# Side-chain swaps in a minibinder against SAV1055

A loop phenylalanine with acidic neighbours marks the binding site on SAV1055, an uncharacterized protein from Staphylococcus aureus. The rest of the site is largely helical, and the starting design is a 65-residue minibinder.

Target sequence: MSRKTYEKIANINGMFNMLEQQIIHSQDMAHFRSEFFYVNHEHRENYEALLIYYKNSIDNPIVDGACYILALPEIFNSVDVFESELPFSWVYDENGITETMKSLSIPLQYLVAAALEVTDVNIFKPSGFTMGMNNWNIAQMRIFWQYTAIIRKEAL

Starting binder sequence: MSESEFAKMSAREVARAFFRAVRAFRRSGEDGDDASYEELVELYAFIRKNHPELFYVMFVLLRKI

Here is the predicted structure of the unmutated complex.
Amino acid sequence: MSRKTYEKIANINGMFNMLEQQIIHSQDMAHFRSEFFYVNHEHRENYEALLIYYKNSIDNPIVDGACYILALPEIFNSVDVFESELPFSWVYDENGITETMKSLSIPLQYLVAAALEVTDVNIFKPSGFTMGMNNWNIAQMRIFWQYTAIIRKEAL
Amino acid sequence: MSESEFAKMSAREVARAFFRAVRAFRRSGEDGDDASYEELVELYAFIRKNHPELFYVMFVLLRKI
């Protein structure tokens, strides 16, 4: 590694470390929609970041709900989020269901499909909602209920 | 890209450009691409000045790329 390249990497790492310290010391992150169900702290952190990134999500409950599902760690880590124009743009394209969607665990595929079906995207056979209701565990059911509350602007 | 060009972009477009610059620099490996490095540094400074709300997005999303 050249000295110049090492210096660039060191500068970037310094910038990112300062960013991290600013966030840790400045914020009350534990309070972001703390009444919502989350599978873990990462789910909540991802959700808050996605709502900021997809700026109009609070004013559009469909986008808000999609961000909540996309924020699930398995999904969030699998999706190229900053290249996805909408939270679910990665699910299907002109060639059908994407490899990214197919890479998710089966219950999460049903969850994403069910979320899209609520918004009139009816491309899944069998229905993700029907399959989910017959196969989801309690945590997955709670995720879906929280999603439905978000898109209806209801408290759970 | 210049500050005046960044100013015409939405916050999300600026964030995306930043992530693309970070990704391009990281993918250049030990060669350390100058163009992506310079754009990354300029975008960070622009975001710090004009879009401080994006710092949390950068914090969360940079751990993923």

All structures here are computed, so every effect on binding is a prediction, not a measurement. Each design is compared with the template, the best sequence up to that point. Swaps are always in the binder, and target residues are identified as such.

## Arginine 23 to valine and aspartate 34 to tyrosine

Relative to the template, this design is predicted to bind worse. Arg23 forms a salt bridge with target Asp80 and rests on target Phe82, whereas Val23 has no lasting contact. Tyr34 trades the aspartate's salt bridge with target Lys8 for packing and a hydrogen bond at target Thr5. Lost charge pairing is a plausible cause, though neither swap is tested alone. Both are dropped.

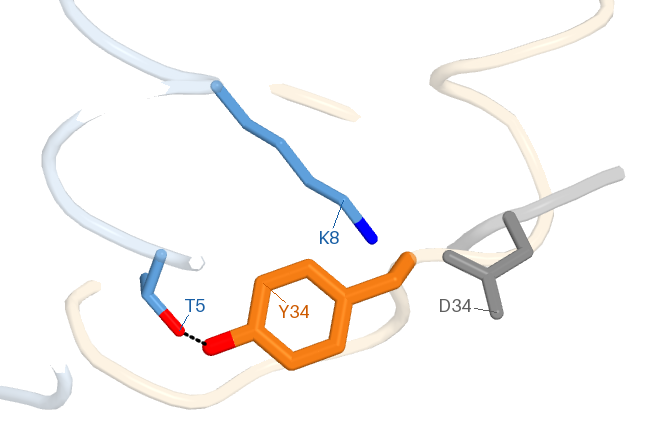
Aspartate 34 to tyrosine beside target Thr5 and Lys8, with the old side chain gray, the new one orange and target residues blue. Each close-up shows one of several predicted models, with close polar atoms joined by dashes; only those that persist from model to model count as bonds in the text.

## Tyrosine 37 to glutamine

In the Gln37 variant, the binder's predicted hold on the target is about unchanged. Glutamine still touches target Ile12 but gives up the tyrosine's packing on target Lys8 and hydrogen bond to target Asn11. A new salt bridge from binder Glu38 to that lysine may compensate. The template keeps Tyr37.

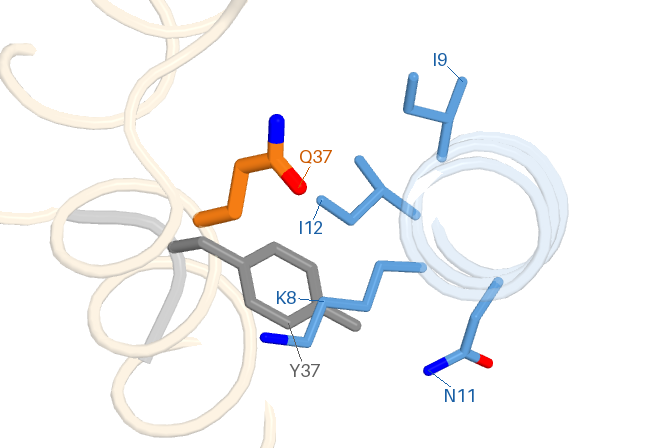
Tyrosine 37 to glutamine, with target Lys8, Ile9, Asn11 and Ile12.

## Leucine 62 to histidine

The predicted effect of leucine 62 to histidine is weaker binding. Both side chains lie against target Phe16, so the partner is the same. The polar imidazole probably suits this oily surface less well, since burying it means stripping away bound water. Leu62 stays.

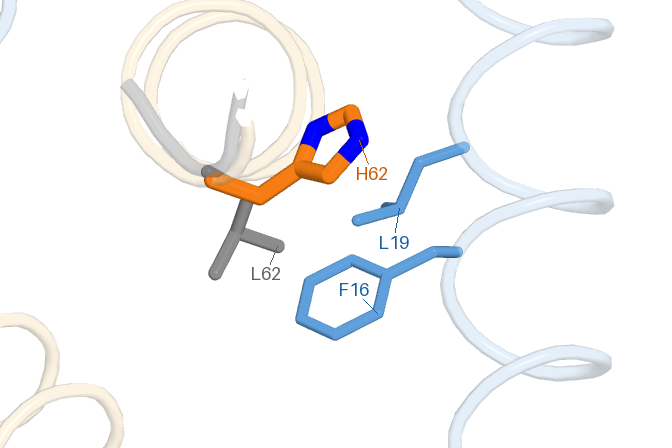
Leucine 62 to histidine, with target Phe16 and Leu19.

## Tyrosine 56 to histidine

With histidine at 56, the binder is expected to be looser than the template, although this result is uncertain. Tyr56 spans target Ile23, Met29, Glu45, Glu48, Ala49 and Ile52. Histidine retains much of that patch and hydrogen-bonds to the backbone of target Glu45, but loses target Ile23. Nonpolar contact may matter more here than the added bond. The swap is dropped.

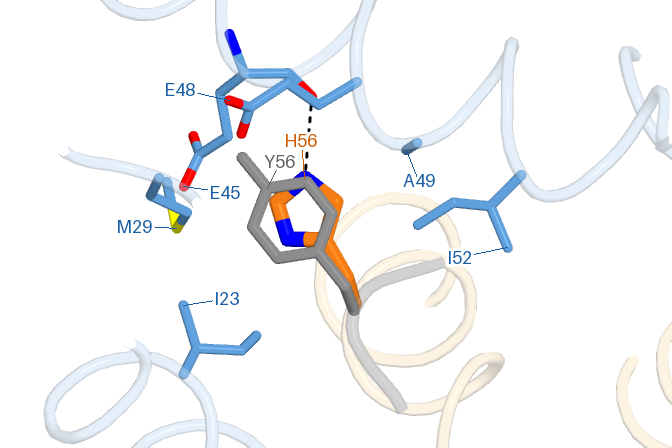
Tyrosine 56 to histidine, with target Ile23, Met29, Glu45 and Ala49.

## Arginine 12 to methionine, phenylalanine 59 to tyrosine and lysine 64 to glutamine

When these swaps enter the template, predicted binding improves. Tyr59 keeps the phenylalanine's contacts with target Glu20 and Ile23 and adds target Phe16 and Leu19. Met12 holds only target Tyr53, giving up target Tyr54 and the salt bridge to target Glu85. Gln64 replaces packing on target Phe76 and Asn77 with a hydrogen bond to that asparagine. Broader coverage by Tyr59 may help, but the credit cannot be divided. All three swaps are carried forward.

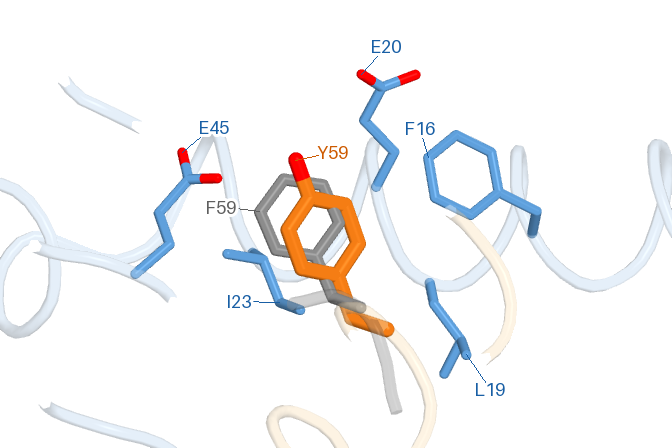
Phenylalanine 59 to tyrosine, with target Phe16, Leu19, Glu20 and Ile23.

## Arginine 23 to lysine and valine 41 to histidine

The sequence containing this pair is predicted to bind more loosely. In the template, Arg23 now pairs with target Asp80 and Glu83. Lysine keeps only the aspartate bridge and leans on target Phe82. Position 41 merely grazes target Met15 before and after. Either the lost bridge or the bulkier histidine could be responsible, and neither swap is kept.

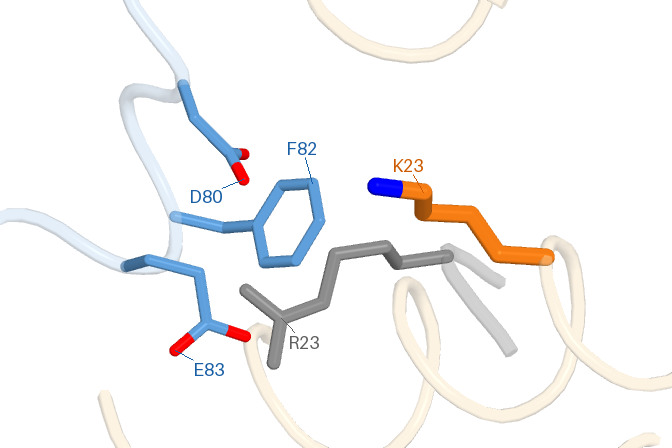
Arginine 23 to lysine, with target Asp80, Phe82 and Glu83.

## Alanine 15 to valine and phenylalanine 55 to asparagine

Compared with the template, this design is predicted to bind better. Ala15 touches target Tyr53, and the larger valine also reaches target Phe82. Asn55 preserves contact with target Leu19 and hydrogen-bonds to target Gln22, which the phenylalanine only rests against. Fuller packing, a better polar match or both may explain the gain. Both swaps join the template.

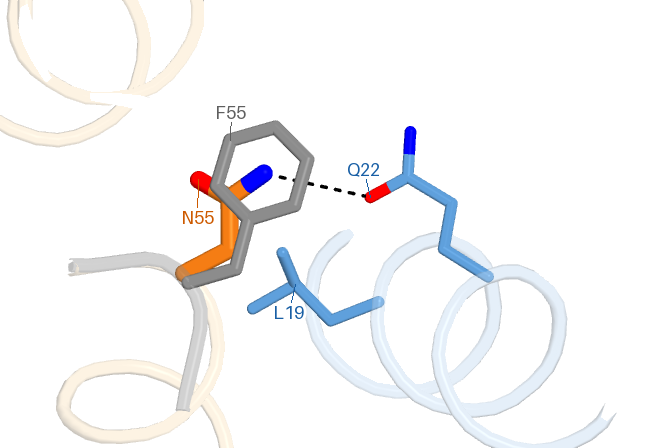
Phenylalanine 55 to asparagine, with target Leu19 and Gln22.

## Phenylalanine 19 to tyrosine, glutamate 30 to arginine and glycine 32 to proline

In this variant, the modelled hold on the target is essentially unchanged. Tyr19 stays on target Asp80 and Phe82, loses target Glu83 and hydrogen-bonds to the backbone of target Val79. In the binder's loop, position 30 loses its backbone hydrogen bond to target Thr5, while Pro32 adds packing against target Thr5, Lys8 and Ile9. Gains and losses may cancel, and the template stands.

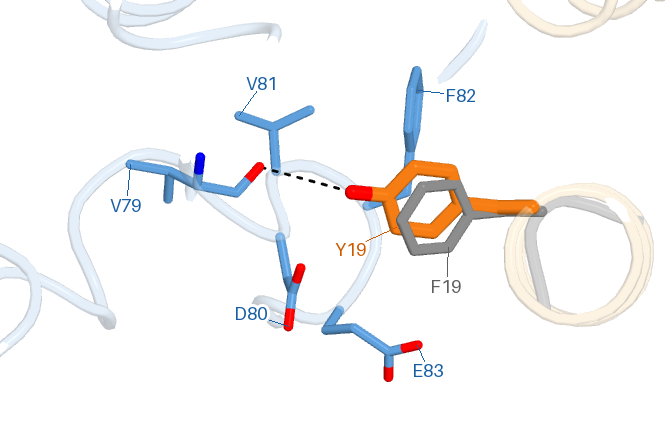
Phenylalanine 19 to tyrosine, with target Val79, Asp80, Phe82 and Glu83.

## Methionine 12 to glutamine and valine 14 to leucine

These swaps are expected to make binding neither stronger nor weaker. Gln12 still lies on target Tyr53 and adds a hydrogen bond to its backbone, but loses the methionine's contact with target Tyr54. Neither residue at 14 engages the target consistently. Position 12 appears to tolerate a polar side chain, but the swaps are not adopted.

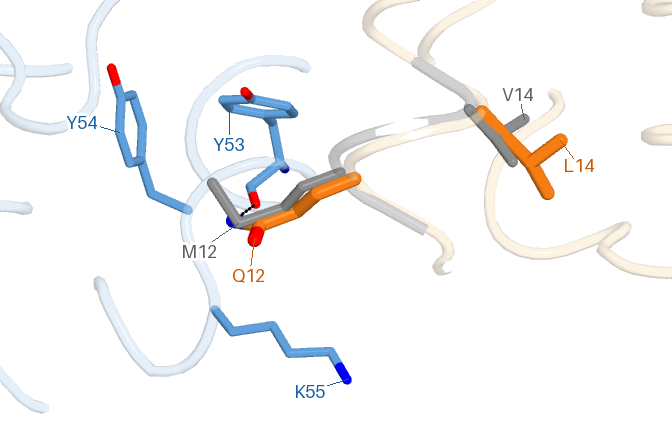
Methionine 12 to glutamine and valine 14 to leucine, with target Tyr53, Tyr54 and Lys55.

## Tyrosine 56 to isoleucine

With isoleucine at 56, the binder is predicted to be tighter than the template. Of the tyrosine's broad footprint, only target Ile23 and Ala49 remain, and a hydrogen bond to target Glu48 disappears. Nearby, binder Tyr59 gains a hydrogen bond to target Glu20. A compact nonpolar side chain may fit this spot better and let the helix settle, so a wider footprint need not be an advantage. Ile56 is carried forward.

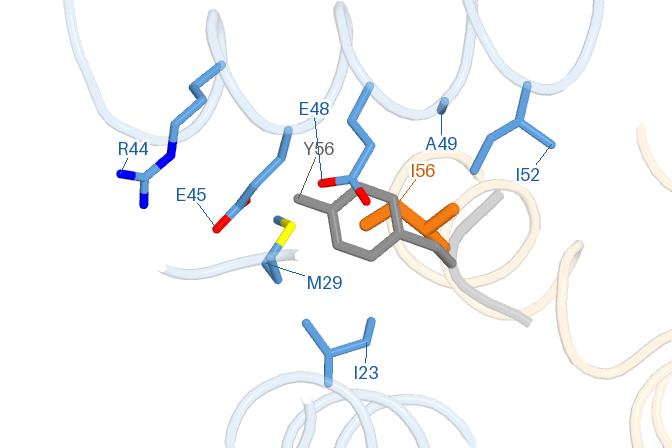
Tyrosine 56 to isoleucine, with target Ile23, Glu48, Ala49 and Ile52.

## Phenylalanine 19 to tyrosine and arginine 27 to alanine

When this pair is introduced, predicted binding declines. Tyr19 keeps the ring's contacts with target Asp80, Phe82 and Glu83 and adds a hydrogen bond to the aspartate. Arg27 only brushes target Asp80, and alanine makes no stable contact. Binder Arg23 also loses its bridge to target Glu83. Removing positive charge near the acidic loop may be costly, though that swap is not isolated. Both are dropped.

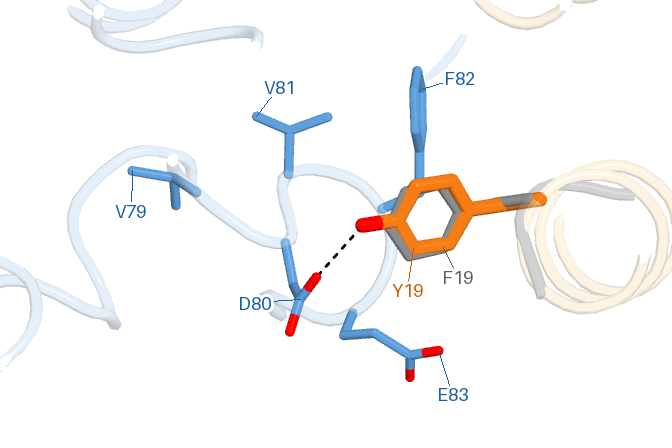
Phenylalanine 19 to tyrosine, with target Asp80, Phe82 and Glu83.

## Arginine 23 to lysine

The sequence containing Lys23 alone is predicted to bind about as tightly as the template. Like arginine, lysine here bridges to both target Asp80 and Glu83, suggesting that the charge matters more than the group carrying it. The earlier decline with lysine may therefore reflect His41 or the different template. Arg23 stays.

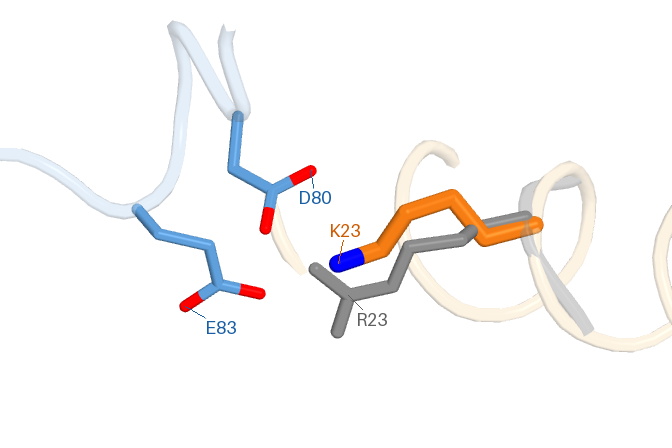
Arginine 23 to lysine, with target Asp80 and Glu83.

## Phenylalanine 19 to tyrosine, alanine 45 to phenylalanine and leucine 61 to isoleucine

Relative to the template, this design is expected to bind about the same. Tyr19 again adds a hydrogen bond to target Asp80, Ile61 meets target Phe82 as leucine does, and binder position 45 remains without a regular partner. No design containing Tyr19 has brought a predicted gain, perhaps because its new bond only replaces one to water. The template is retained.

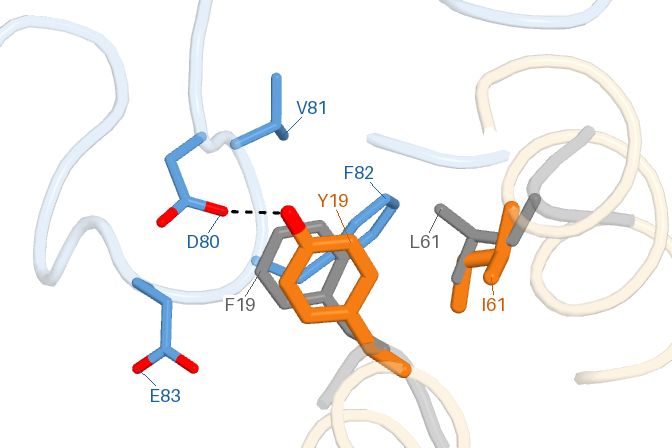
Phenylalanine 19 to tyrosine and leucine 61 to isoleucine, with target Asp80, Val81, Phe82 and Glu83.

## Phenylalanine 25 to tyrosine

In the Tyr25 variant, the binder's computed hold is weaker. Phe25 lies across target Lys8, Ile9 and Ile12, whereas tyrosine keeps only the last. The adjoining binder loop also loses backbone hydrogen bonds to target Thr5 and Lys8. The hydroxyl probably lacks room or a partner, shifting the ring and disturbing the loop. Phe25 stays.

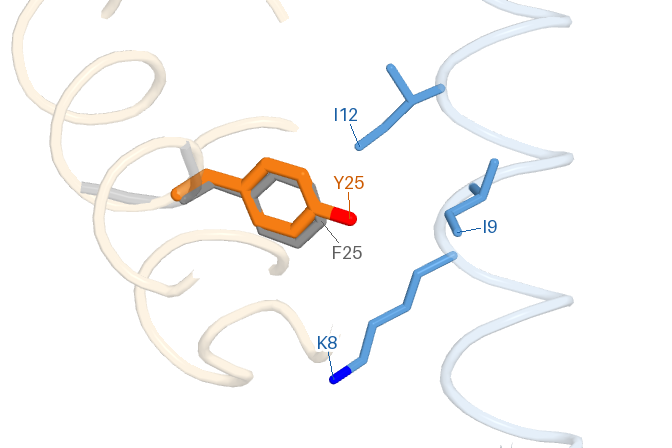
Phenylalanine 25 to tyrosine, with target Lys8, Ile9 and Ile12.

## Valine 57 to tyrosine and valine 60 to isoleucine

The predicted effect of these swaps is weaker binding. Tyr57 keeps the valine's contacts with target Ala49 and Phe82, reaches target Tyr53 and adds hydrogen bonds to the target backbone. Ile60 retains target Glu45 and Phe76 but loses target Ala49. Binder Val15, Arg16 and Phe19 each give up a contact, suggesting that the extra bulk shifts their helix. Both valines stay.

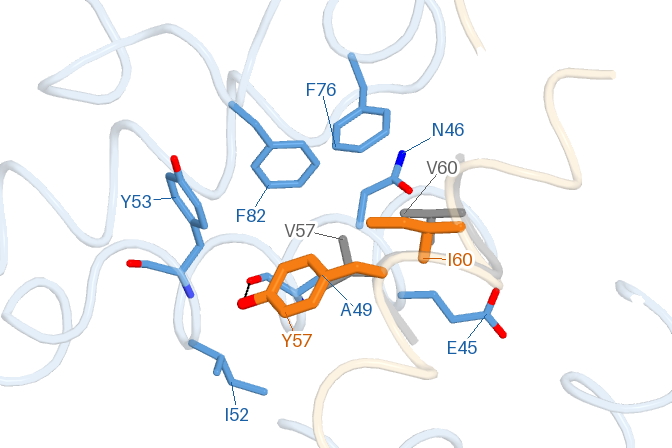
Valine 57 to tyrosine and valine 60 to isoleucine, with target Ala49, Tyr53, Phe76 and Phe82.

## Tyrosine 44 to phenylalanine and isoleucine 56 to histidine

With this pair, the binder is expected to be looser than the template. Phe44 keeps target Met15 and Leu19 and adds target Met18. His56 spreads more widely than isoleucine but again misses target Ile23, and binder Tyr59 loses its hydrogen bond to target Glu20. The earlier His56 design makes histidine the likelier cause, without clearing Phe44. Neither is kept.

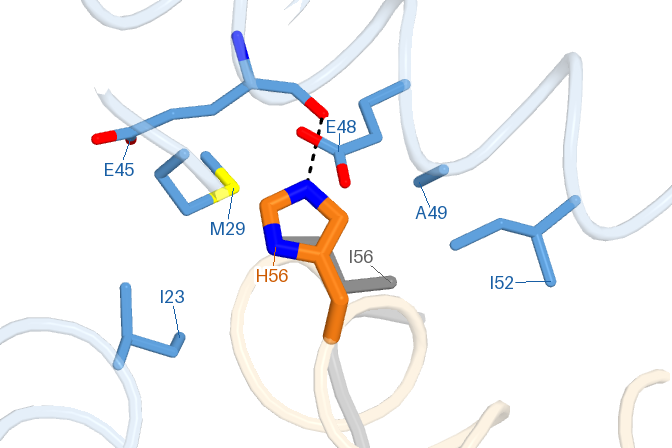
Isoleucine 56 to histidine, with target Ile23, Met29, Glu45 and Ala49.

## Tyrosine 37 to tryptophan and valine 57 to asparagine

When these swaps enter the template, predicted binding declines sharply. Beforehand, Tyr37 engages target Lys8, Asn11 and Ile12, and Val57 sits against target Ala49 and Phe82. The variant cannot be placed reliably on the target, so no new contacts explain the result. An oversized ring at 37 or a buried amide at 57 is a possible cause. Both swaps are dropped.

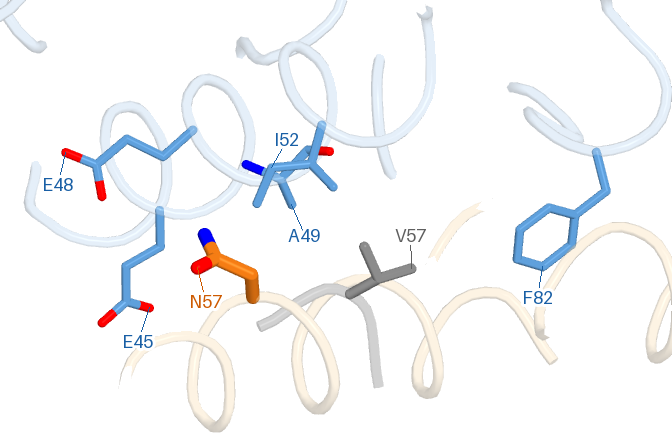
Valine 57 to asparagine, with target Ala49, Ile52 and Phe82.

## The final design

The best design overall is the template formed by tyrosine 56 to isoleucine, and it is predicted to bind far better than the start, with a confidently modelled interface. It also carries arginine 12 to methionine, alanine 15 to valine, phenylalanine 55 to asparagine, phenylalanine 59 to tyrosine and lysine 64 to glutamine.

Final binder sequence: MSESEFAKMSAMEVVRAFFRAVRAFRRSGEDGDDASYEELVELYAFIRKNHPELNIVMYVLLRQI

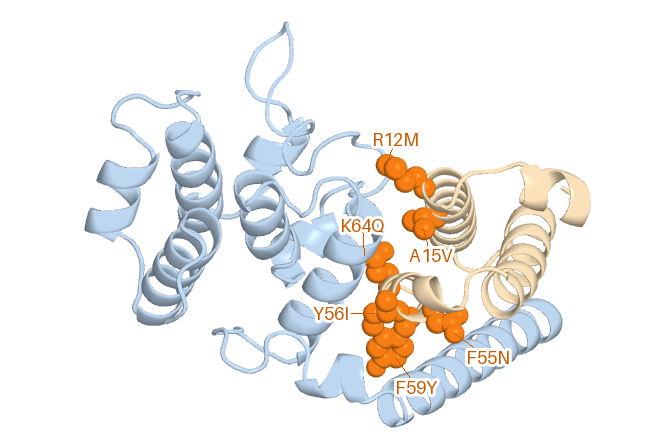
The final complex, with the target pale blue, the binder pale orange and side chains that differ from the start as orange spheres.

## What the predictions favor

The predictions favor a closely fitted, mostly nonpolar centre on the binder's last helix. Ile56 meets target Ile23 and Ala49, small valines at 57 and 60 share that alanine, and Leu62 covers target Phe16. Tyr59 lies across target Phe16, Leu19, Glu20 and Ile23, while amides at 55 and 64 hydrogen-bond to target Gln22 and Asn77. These last three choices are supported only in combination with other swaps.

At the acidic loop, the models favor nonpolar side chains at binder positions 15, 19 and 61 around target Phe82, with arginine or lysine at 23 pairing with target Asp80 and Glu83. Near the target's N terminus they favor phenylalanine at binder position 25, while 37 accepts tyrosine or glutamine.

The changes to avoid are histidine at 62 and probably 56, and a hydroxyl on the ring at 25. Combined swaps also argue against enlarging 57 and 60 together, pairing Trp37 with Asn57, and removing positive charge near the acidic loop. An added hydrogen bond seldom improves predicted binding when it comes at the expense of nonpolar fit or charge pairing.